The target is protein FraH from Cyanophyceae.

Target sequence: MEMPQGLEIIHIGKPNEQIPPDLDVSGLPDADVVSRIHADIRNEAGIFYIEDVGSSNGTYINYNALSPGNRHRLRPGDRISLGKGDLVTFIFQLS

Starting nanobody, numbered sequentially along the chain: QVQLQESGGGLVQPGGSLRLSCAASGTDQKIIVMGWYRQAPGKERELVASILGVIIIIYAESVEGRFTISRDNVKNTLYLQMNSLKPEDTAMYYCRDSLRKSWGQGTQVTVSS

The structures and every effect on binding described here come from computation, not experiment.

Step 1. What does p.Leu52Tyr + p.Ile56Phe + p.Tyr59Asp do to the starting nanobody, the first parent?

Result: It is predicted to weaken binding greatly. In the parent's CDR2 loop, Leu52 lies against target Ile10 and Leu23, and Ile56 against target Phe48 and Phe92. Binder Tyr59 makes a backbone hydrogen bond with target Ile91. The variant has no reliable placement, so contacts cannot explain the loss. The parent stays.

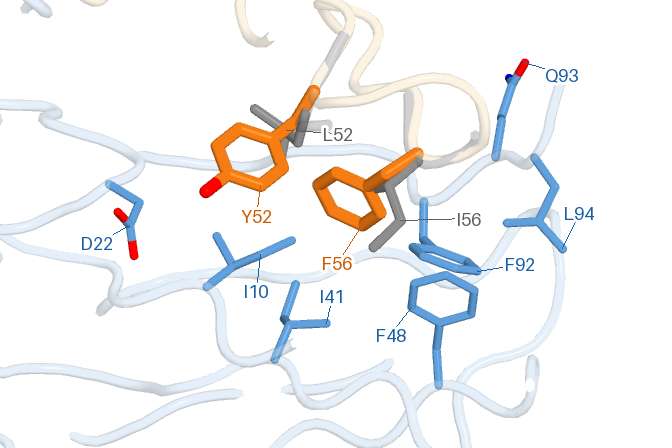
Positions of p.Ile56Phe and p.Leu52Tyr near target Ile10, Phe48 and Phe92, with old side chains gray, new ones orange and target residues blue. Throughout, dashed lines are the polar contacts of just the one model drawn; the text follows the consensus of the predictions, so the two can differ.

Step 2. How does p.Ile32Val + p.Leu52Tyr + p.Ile57Val fare?

Result: This variant is predicted to bind worse. In CDR1, Val32 trades target Pro4 for Leu7. Binder Tyr52 keeps leucine's partners and adds target Asp22. The shorter Val57 retains its backbone bond with target Gln93 but no longer reaches Ser95, a possible cost. The parent is kept.

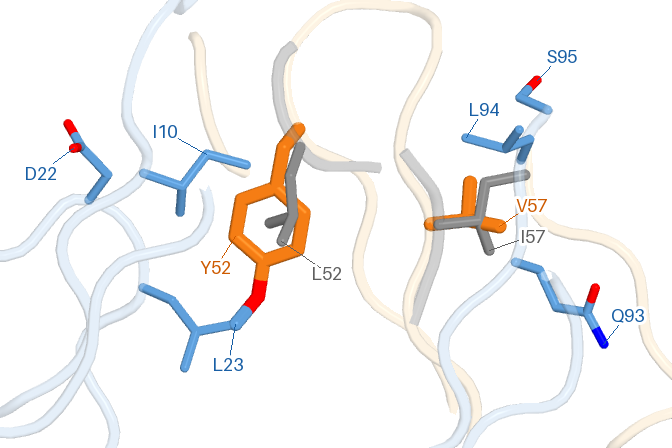
Substitutions p.Ile57Val and p.Leu52Tyr with target Ile10, Asp22, Leu23, Gln93 and Ser95.

Step 3. What follows from p.Leu52Val + p.Ile56Gly + p.Ile58Trp?

Result: The modelled interface deteriorates sharply, with no dependable pose. The parent's Ile58 sits against target Leu23 and Phe90. Tryptophan may crowd that spot, while glycine at 56 leaves no side chain to cover the target's phenylalanines. These substitutions are dropped.

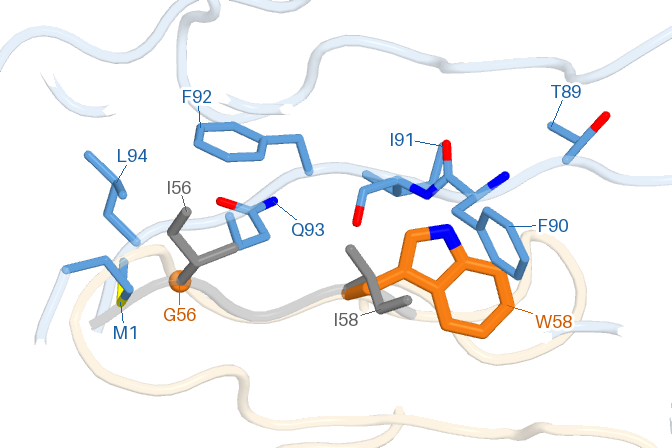
Substitutions p.Ile58Trp and p.Ile56Gly overlaid on the parent's pose, beside target Phe90, Phe92 and Leu94.

Step 4. What happens with p.Ile32Leu + p.Ile56Tyr + p.Tyr59Pro?

Result: The combination is predicted to impair binding. The pose moves: binder Tyr56 leaves target Phe48 and Phe92 and takes over Ile57's backbone bond with target Gln93. Binder Pro59 meets target Phe90 but loses the bond with Ile91, plausibly because proline has no backbone NH. Binder Leu32 exchanges target Pro4 for Met3 and Leu7. The parent stands.

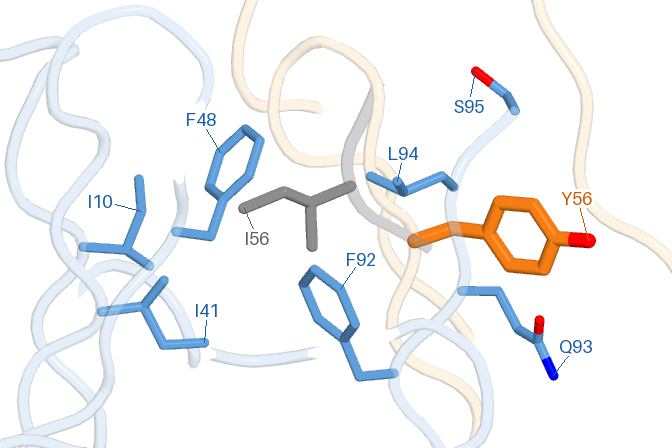
Substitution p.Ile56Tyr among target Phe48, Phe92, Gln93 and Ser95.

Step 5. What is the effect of p.Val33Ile + p.Ile56Val + p.Ile58Tyr?

Result: It is predicted to be very harmful. The parent's Val33, in CDR1, only grazes target Asp22, whereas its Ile56 and Ile58 cover hydrophobic patches. Shrinking one isoleucine and enlarging the other may spoil that fit, but the variant's position is too uncertain to tell. Nothing carries forward.

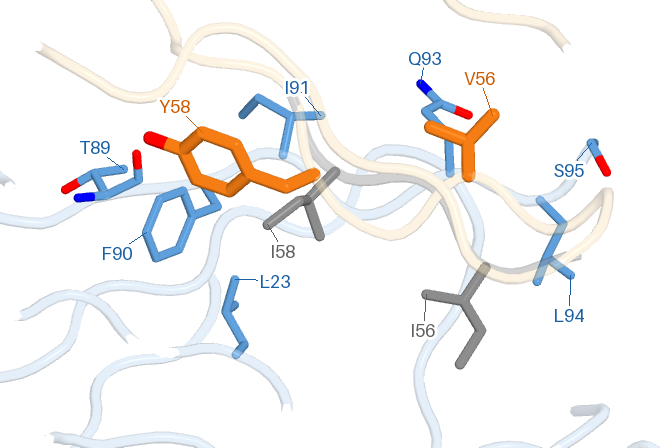
Substitutions p.Ile56Val and p.Ile58Tyr superimposed on the parent's pose, near target Leu23, Phe90 and Leu94.

Step 6. How does the interface respond to p.Leu52Tyr + p.Ile55Phe + p.Ile57Met?

Result: Binding is predicted to weaken. Binder Tyr52 adds target Leu7, and Met57 adds target Leu94. Binder Phe55 gives up target Leu94 but reaches Met1 and Met3, keeping its backbone bond with Ser95. The contacts offer no clear cause, and touching more residues does not ensure a better prediction. The parent remains.

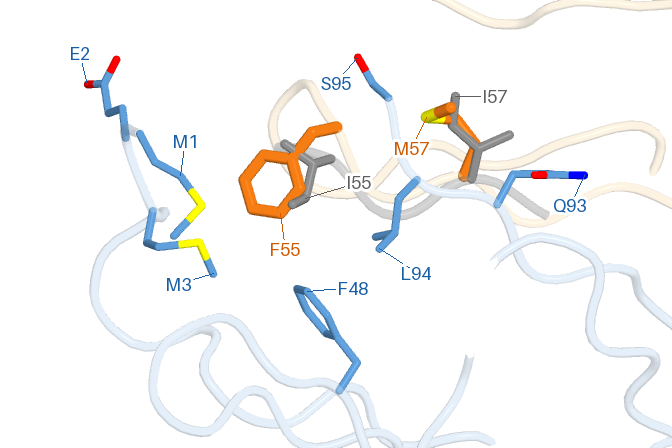
Substitutions p.Ile55Phe and p.Ile57Met beside target Met1, Met3, Phe48, Leu94 and Ser95.

Step 7. What comes of p.Lys30Gln + p.Leu52Ile + p.Tyr59Phe?

Result: The modelled interface deteriorates. Binder position 30 has no lasting contact either way, and Ile52 keeps leucine's partners. Binder Phe59 holds its backbone bond but loses contact with target Gln93, as framework Glu64 loses its hydrogen bond to that residue. New bonds to target Asp22, Thr89 and Ser95 apparently do not compensate. The parent is unchanged.

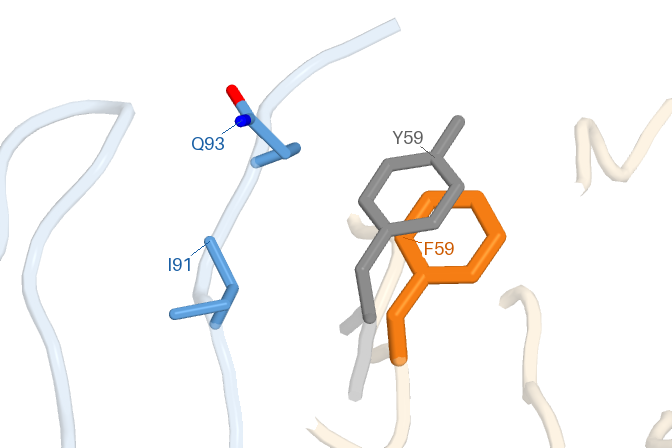
Substitution p.Tyr59Phe with target Ile91 and Gln93.

Step 8. What does p.Val33Phe + p.Leu52Gln + p.Ile58Thr do?

Result: The variant is predicted to bind far worse, and its docking is unresolved. Binder positions 52 and 58 turn polar where the parent meets target Ile10, Leu23 and Phe90. That may be costly, though the bulkier binder Phe33 could also contribute. The set is discarded.

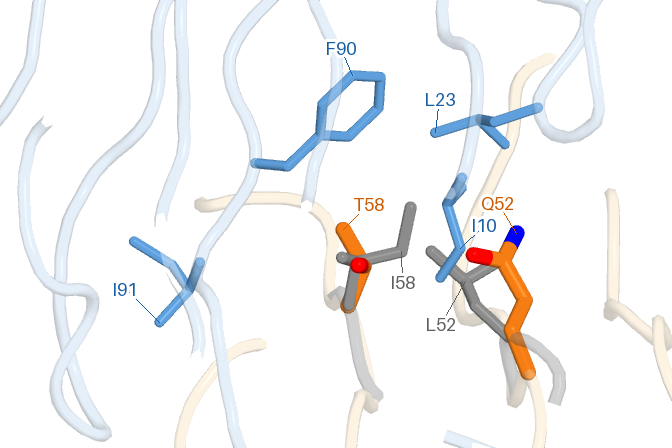
Substitutions p.Ile58Thr and p.Leu52Gln laid over the parent's pose, near target Ile10, Leu23 and Phe90.

Step 9. How does p.Val54Ile + p.Ile56Trp + p.Ile58Val compare with the parent?

Result: It is predicted to impair binding severely. The parent's Val54 only brushes target Ser95. Binder Trp56 may be too large beside target Phe48 and Phe92, and Val58 too short for its patch, but no trustworthy pose supports either idea. The parent is retained.

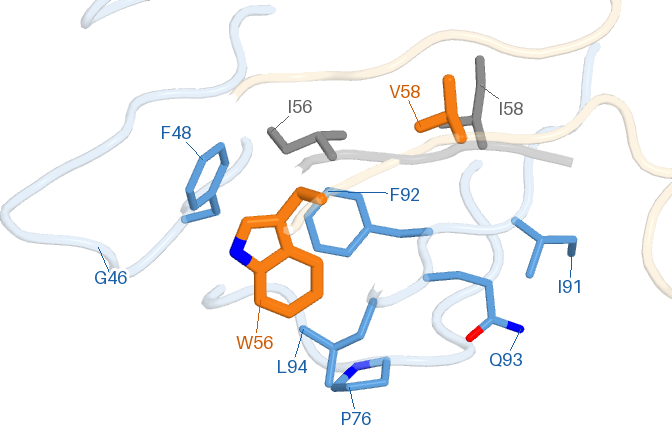
Substitutions p.Ile56Trp and p.Ile58Val near target Phe48, Phe92 and Leu94.

Step 10. What about p.Leu52Arg + p.Ile56Thr + p.Ser98Asn?

Result: A large weakening of binding is predicted, without a settled pose. Binder Arg52 and Thr56 put a charge and a hydroxyl where hydrophobic side chains met the target, a plausible penalty. The parent's Ser98, in CDR3, has only marginal contact with target Asp22. None is adopted.

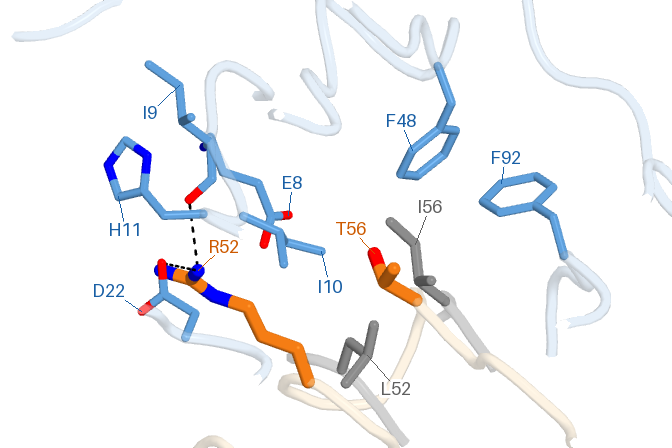
Substitutions p.Ile56Thr and p.Leu52Arg around target Ile10, Phe48 and Phe92.

Step 11. What follows from p.Ile55Asn + p.Ile57Leu + p.Arg96Tyr?

Result: Binding is predicted to strengthen greatly. Binder Asn55 gives up isoleucine's contacts with target Phe48 and Leu94, but keeps its backbone bond with target Ser95 and adds another hydrogen bond there. A polar residue may suit this end of the target chain. Binder Leu57 preserves isoleucine's contacts, and Tyr96 in CDR3, like arginine, scarcely meets target Asp24. No substitution can be credited alone, and all three enter the new parent.

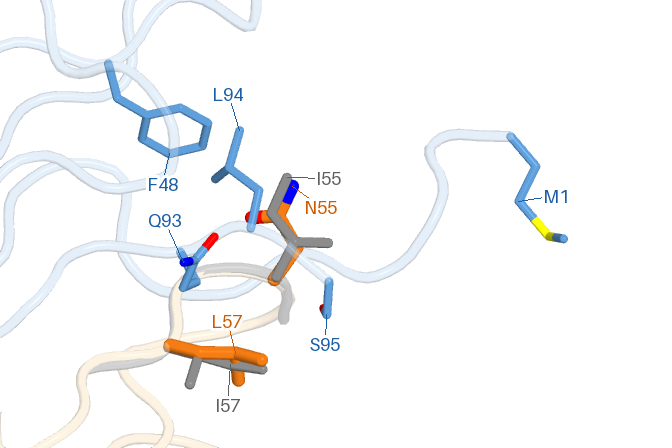
Substitutions p.Ile57Leu and p.Ile55Asn with target Phe48, Gln93, Leu94 and Ser95.

Step 12. What happens with p.Val54Leu + p.Ile58Leu + p.Tyr59Thr?

Result: The modelled interface deteriorates greatly. Binder Leu54, like valine, only skims the target. Binder Leu58 exchanges target Leu23 for Phe92 while keeping Phe90. Binder Thr59 maintains the backbone bond but loses tyrosine's contact with target Gln93, which may contribute. The step 11 parent stays.

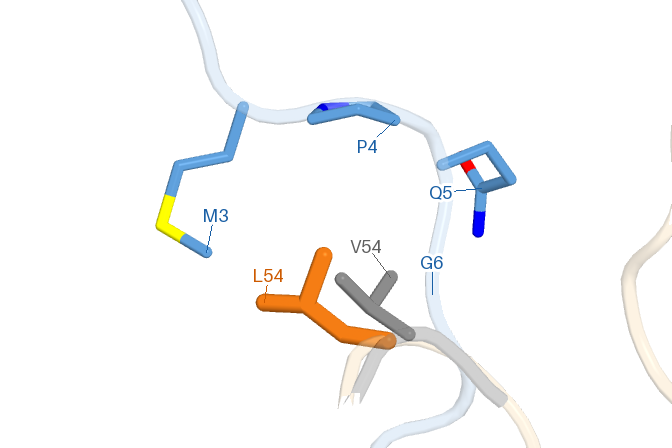
Substitution p.Val54Leu near target Met3, Pro4, Gln5 and Gly6.

Step 13. How does p.Val54Ser + p.Ile56Met + p.Ile58Leu fare?

Result: It is predicted to improve binding greatly. Where valine hardly engaged, binder Ser54 hydrogen-bonds to target Glu8 through both backbone and side chain. Flexible Met56 keeps target Phe48 and Phe92 and extends to Ile41 and Asn43. Binder Leu57 gains target Leu94, while Asn55 loses its extra bond. Binder Leu58 makes the same contacts as in step 12, so the different outcome probably reflects the accompanying residues. This variant becomes the parent.

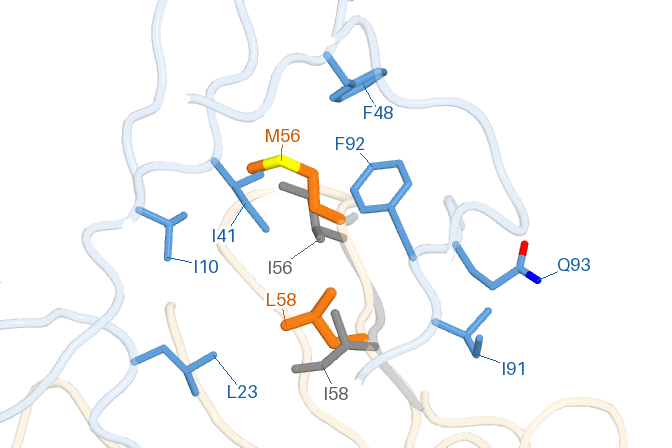
Substitutions p.Ile56Met and p.Ile58Leu among target Leu23, Ile41, Phe48 and Phe92.

Step 14. What is the effect of p.Asn55Tyr + p.Leu57Phe + p.Tyr59Gln?

Result: The set is predicted to be harmful. Binder Tyr55 and Phe57 keep their predecessors' contacts, and Gln59 adds a hydrogen bond to target Gln93. However, binder Glu64 loses its own bond to that residue, Leu47 leaves target Leu28, and Met56 leaves target Asn43. These indirect losses may outweigh the gains. The step 13 parent holds.

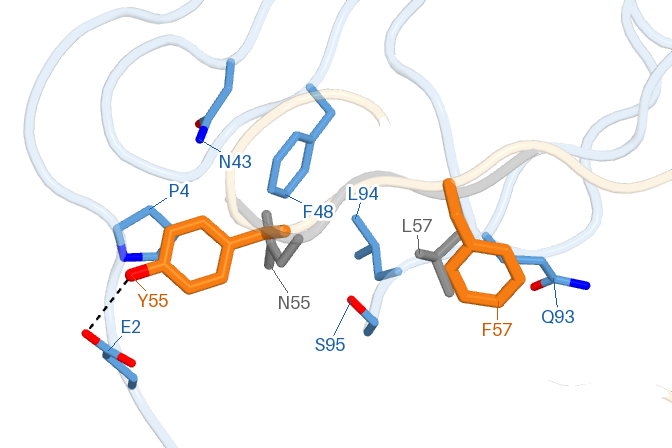
Substitutions p.Asn55Tyr and p.Leu57Phe beside target Phe48, Gln93, Leu94 and Ser95.

Step 15. What does p.Asn55His + p.Leu58Phe + p.Ser98Ala do?

Result: Much worse binding is predicted. Binder His55 gains a bond to target Ser95 but leaves Phe48. Binder Phe58 trades target Phe90 for Leu23, Ile41 and Ile80, and Met56 loses target Asn43. Lacking a hydroxyl, binder Ala98 cannot make the bond that Ser98 forms in this parent with the backbone of target Asp22. Any of these could matter, and the parent is kept.

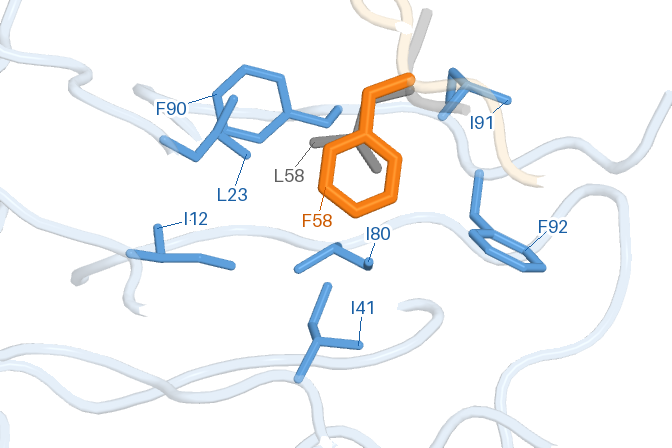
Substitution p.Leu58Phe among target Leu23, Ile41, Ile80, Phe90 and Phe92.

Step 16. What comes of p.Ser54Tyr + p.Asn55Tyr + p.Tyr59Phe?

Result: The combination is predicted to weaken binding sharply. Binder Tyr54 loses serine's hydrogen bonds to target Glu8, a likely cost. Binder Tyr55 adds a bond to target Ser95, Phe59 keeps tyrosine's contacts, and Met56 trades target Asn43 for Ile10. The parent remains.

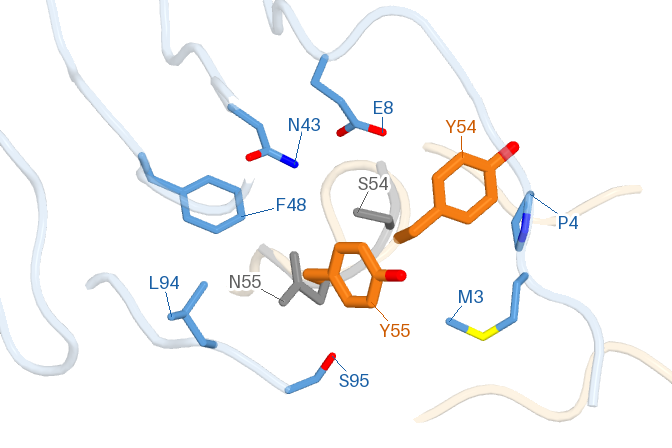
Substitutions p.Asn55Tyr and p.Ser54Tyr near target Glu8, Phe48 and Ser95.

Step 17. How does the interface respond to p.Leu52Val + p.Leu58Thr + p.Tyr59Lys?

Result: The modelled interface deteriorates severely, and the nanobody shifts. Binder Thr58 leaves the target's phenylalanines and takes over the backbone bond with Ile91, while Lys59 moves to target Phe90. Binder Val52 gains target Phe48 and Phe92, but Ser54 and Asn55 lose their bonds to target Glu8 and Ser95. CDR2 appears to slip out of register. The parent stands.

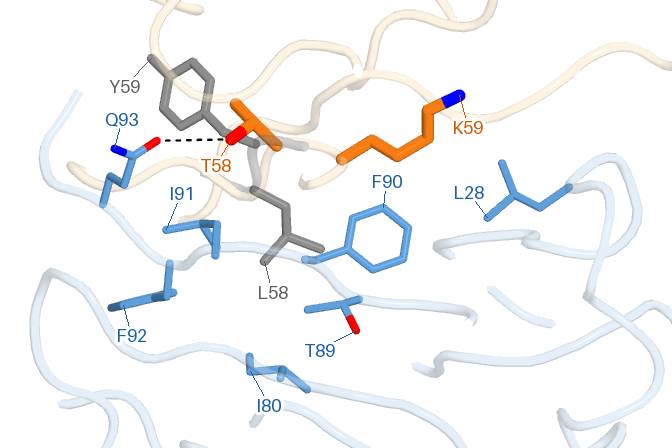
Substitutions p.Leu58Thr and p.Tyr59Lys with target Phe90, Ile91, Phe92 and Gln93.

The best design is the step 13 variant, carrying p.Val54Ser + p.Ile55Asn + p.Ile56Met + p.Ile57Leu + p.Ile58Leu + p.Arg96Tyr. It is predicted to bind far better than the start, with a confidently modelled interface.

Final sequence: QVQLQESGGGLVQPGGSLRLSCAASGTDQKIIVMGWYRQAPGKERELVASILGSNMLLYAESVEGRFTISRDNVKNTLYLQMNSLKPEDTAMYYCYDSLRKSWGQGTQVTVSS

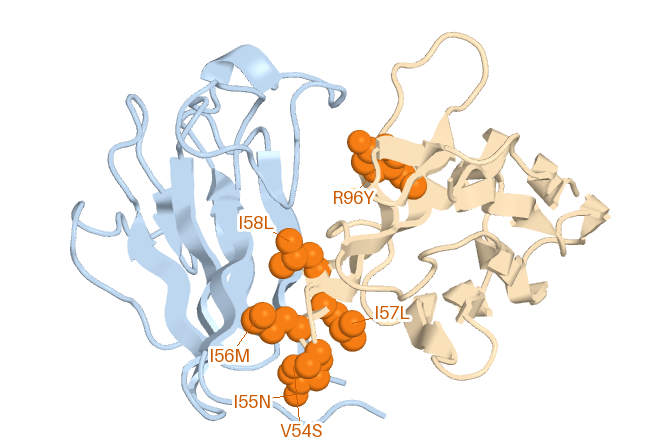
The whole final complex, with the target pale blue, the binder pale orange and side chains that differ from the start as orange spheres.

The predictions favor a CDR2 running alongside the target's last strand, with binder positions 55, 57 and 59 making backbone bonds to target Ser95, Gln93 and Ile91. Between them, they favor non-aromatic hydrophobic side chains: methionine at 56 for target Ile41, Phe48 and Phe92, and leucine at 58 for Phe90 and Phe92. The preferred design also has leucine at 52 against target Ile10, serine at 54 for Glu8, asparagine at 55, leucine at 57 and tyrosine at 59.

Around that core, framework Tyr37 and Leu47 cover target Leu28, binder Glu61 forms a salt bridge with target Arg79, and binder Glu64 and Ser98 hydrogen-bond to target Gln93 and Asp22 respectively.

The predictions disfavor variants that replace binder Leu52 or Tyr59, enlarge position 54, or put aromatic or much smaller residues at 56 or 58. Because every step combines substitutions, these preferences are inferences about positions never tested singly.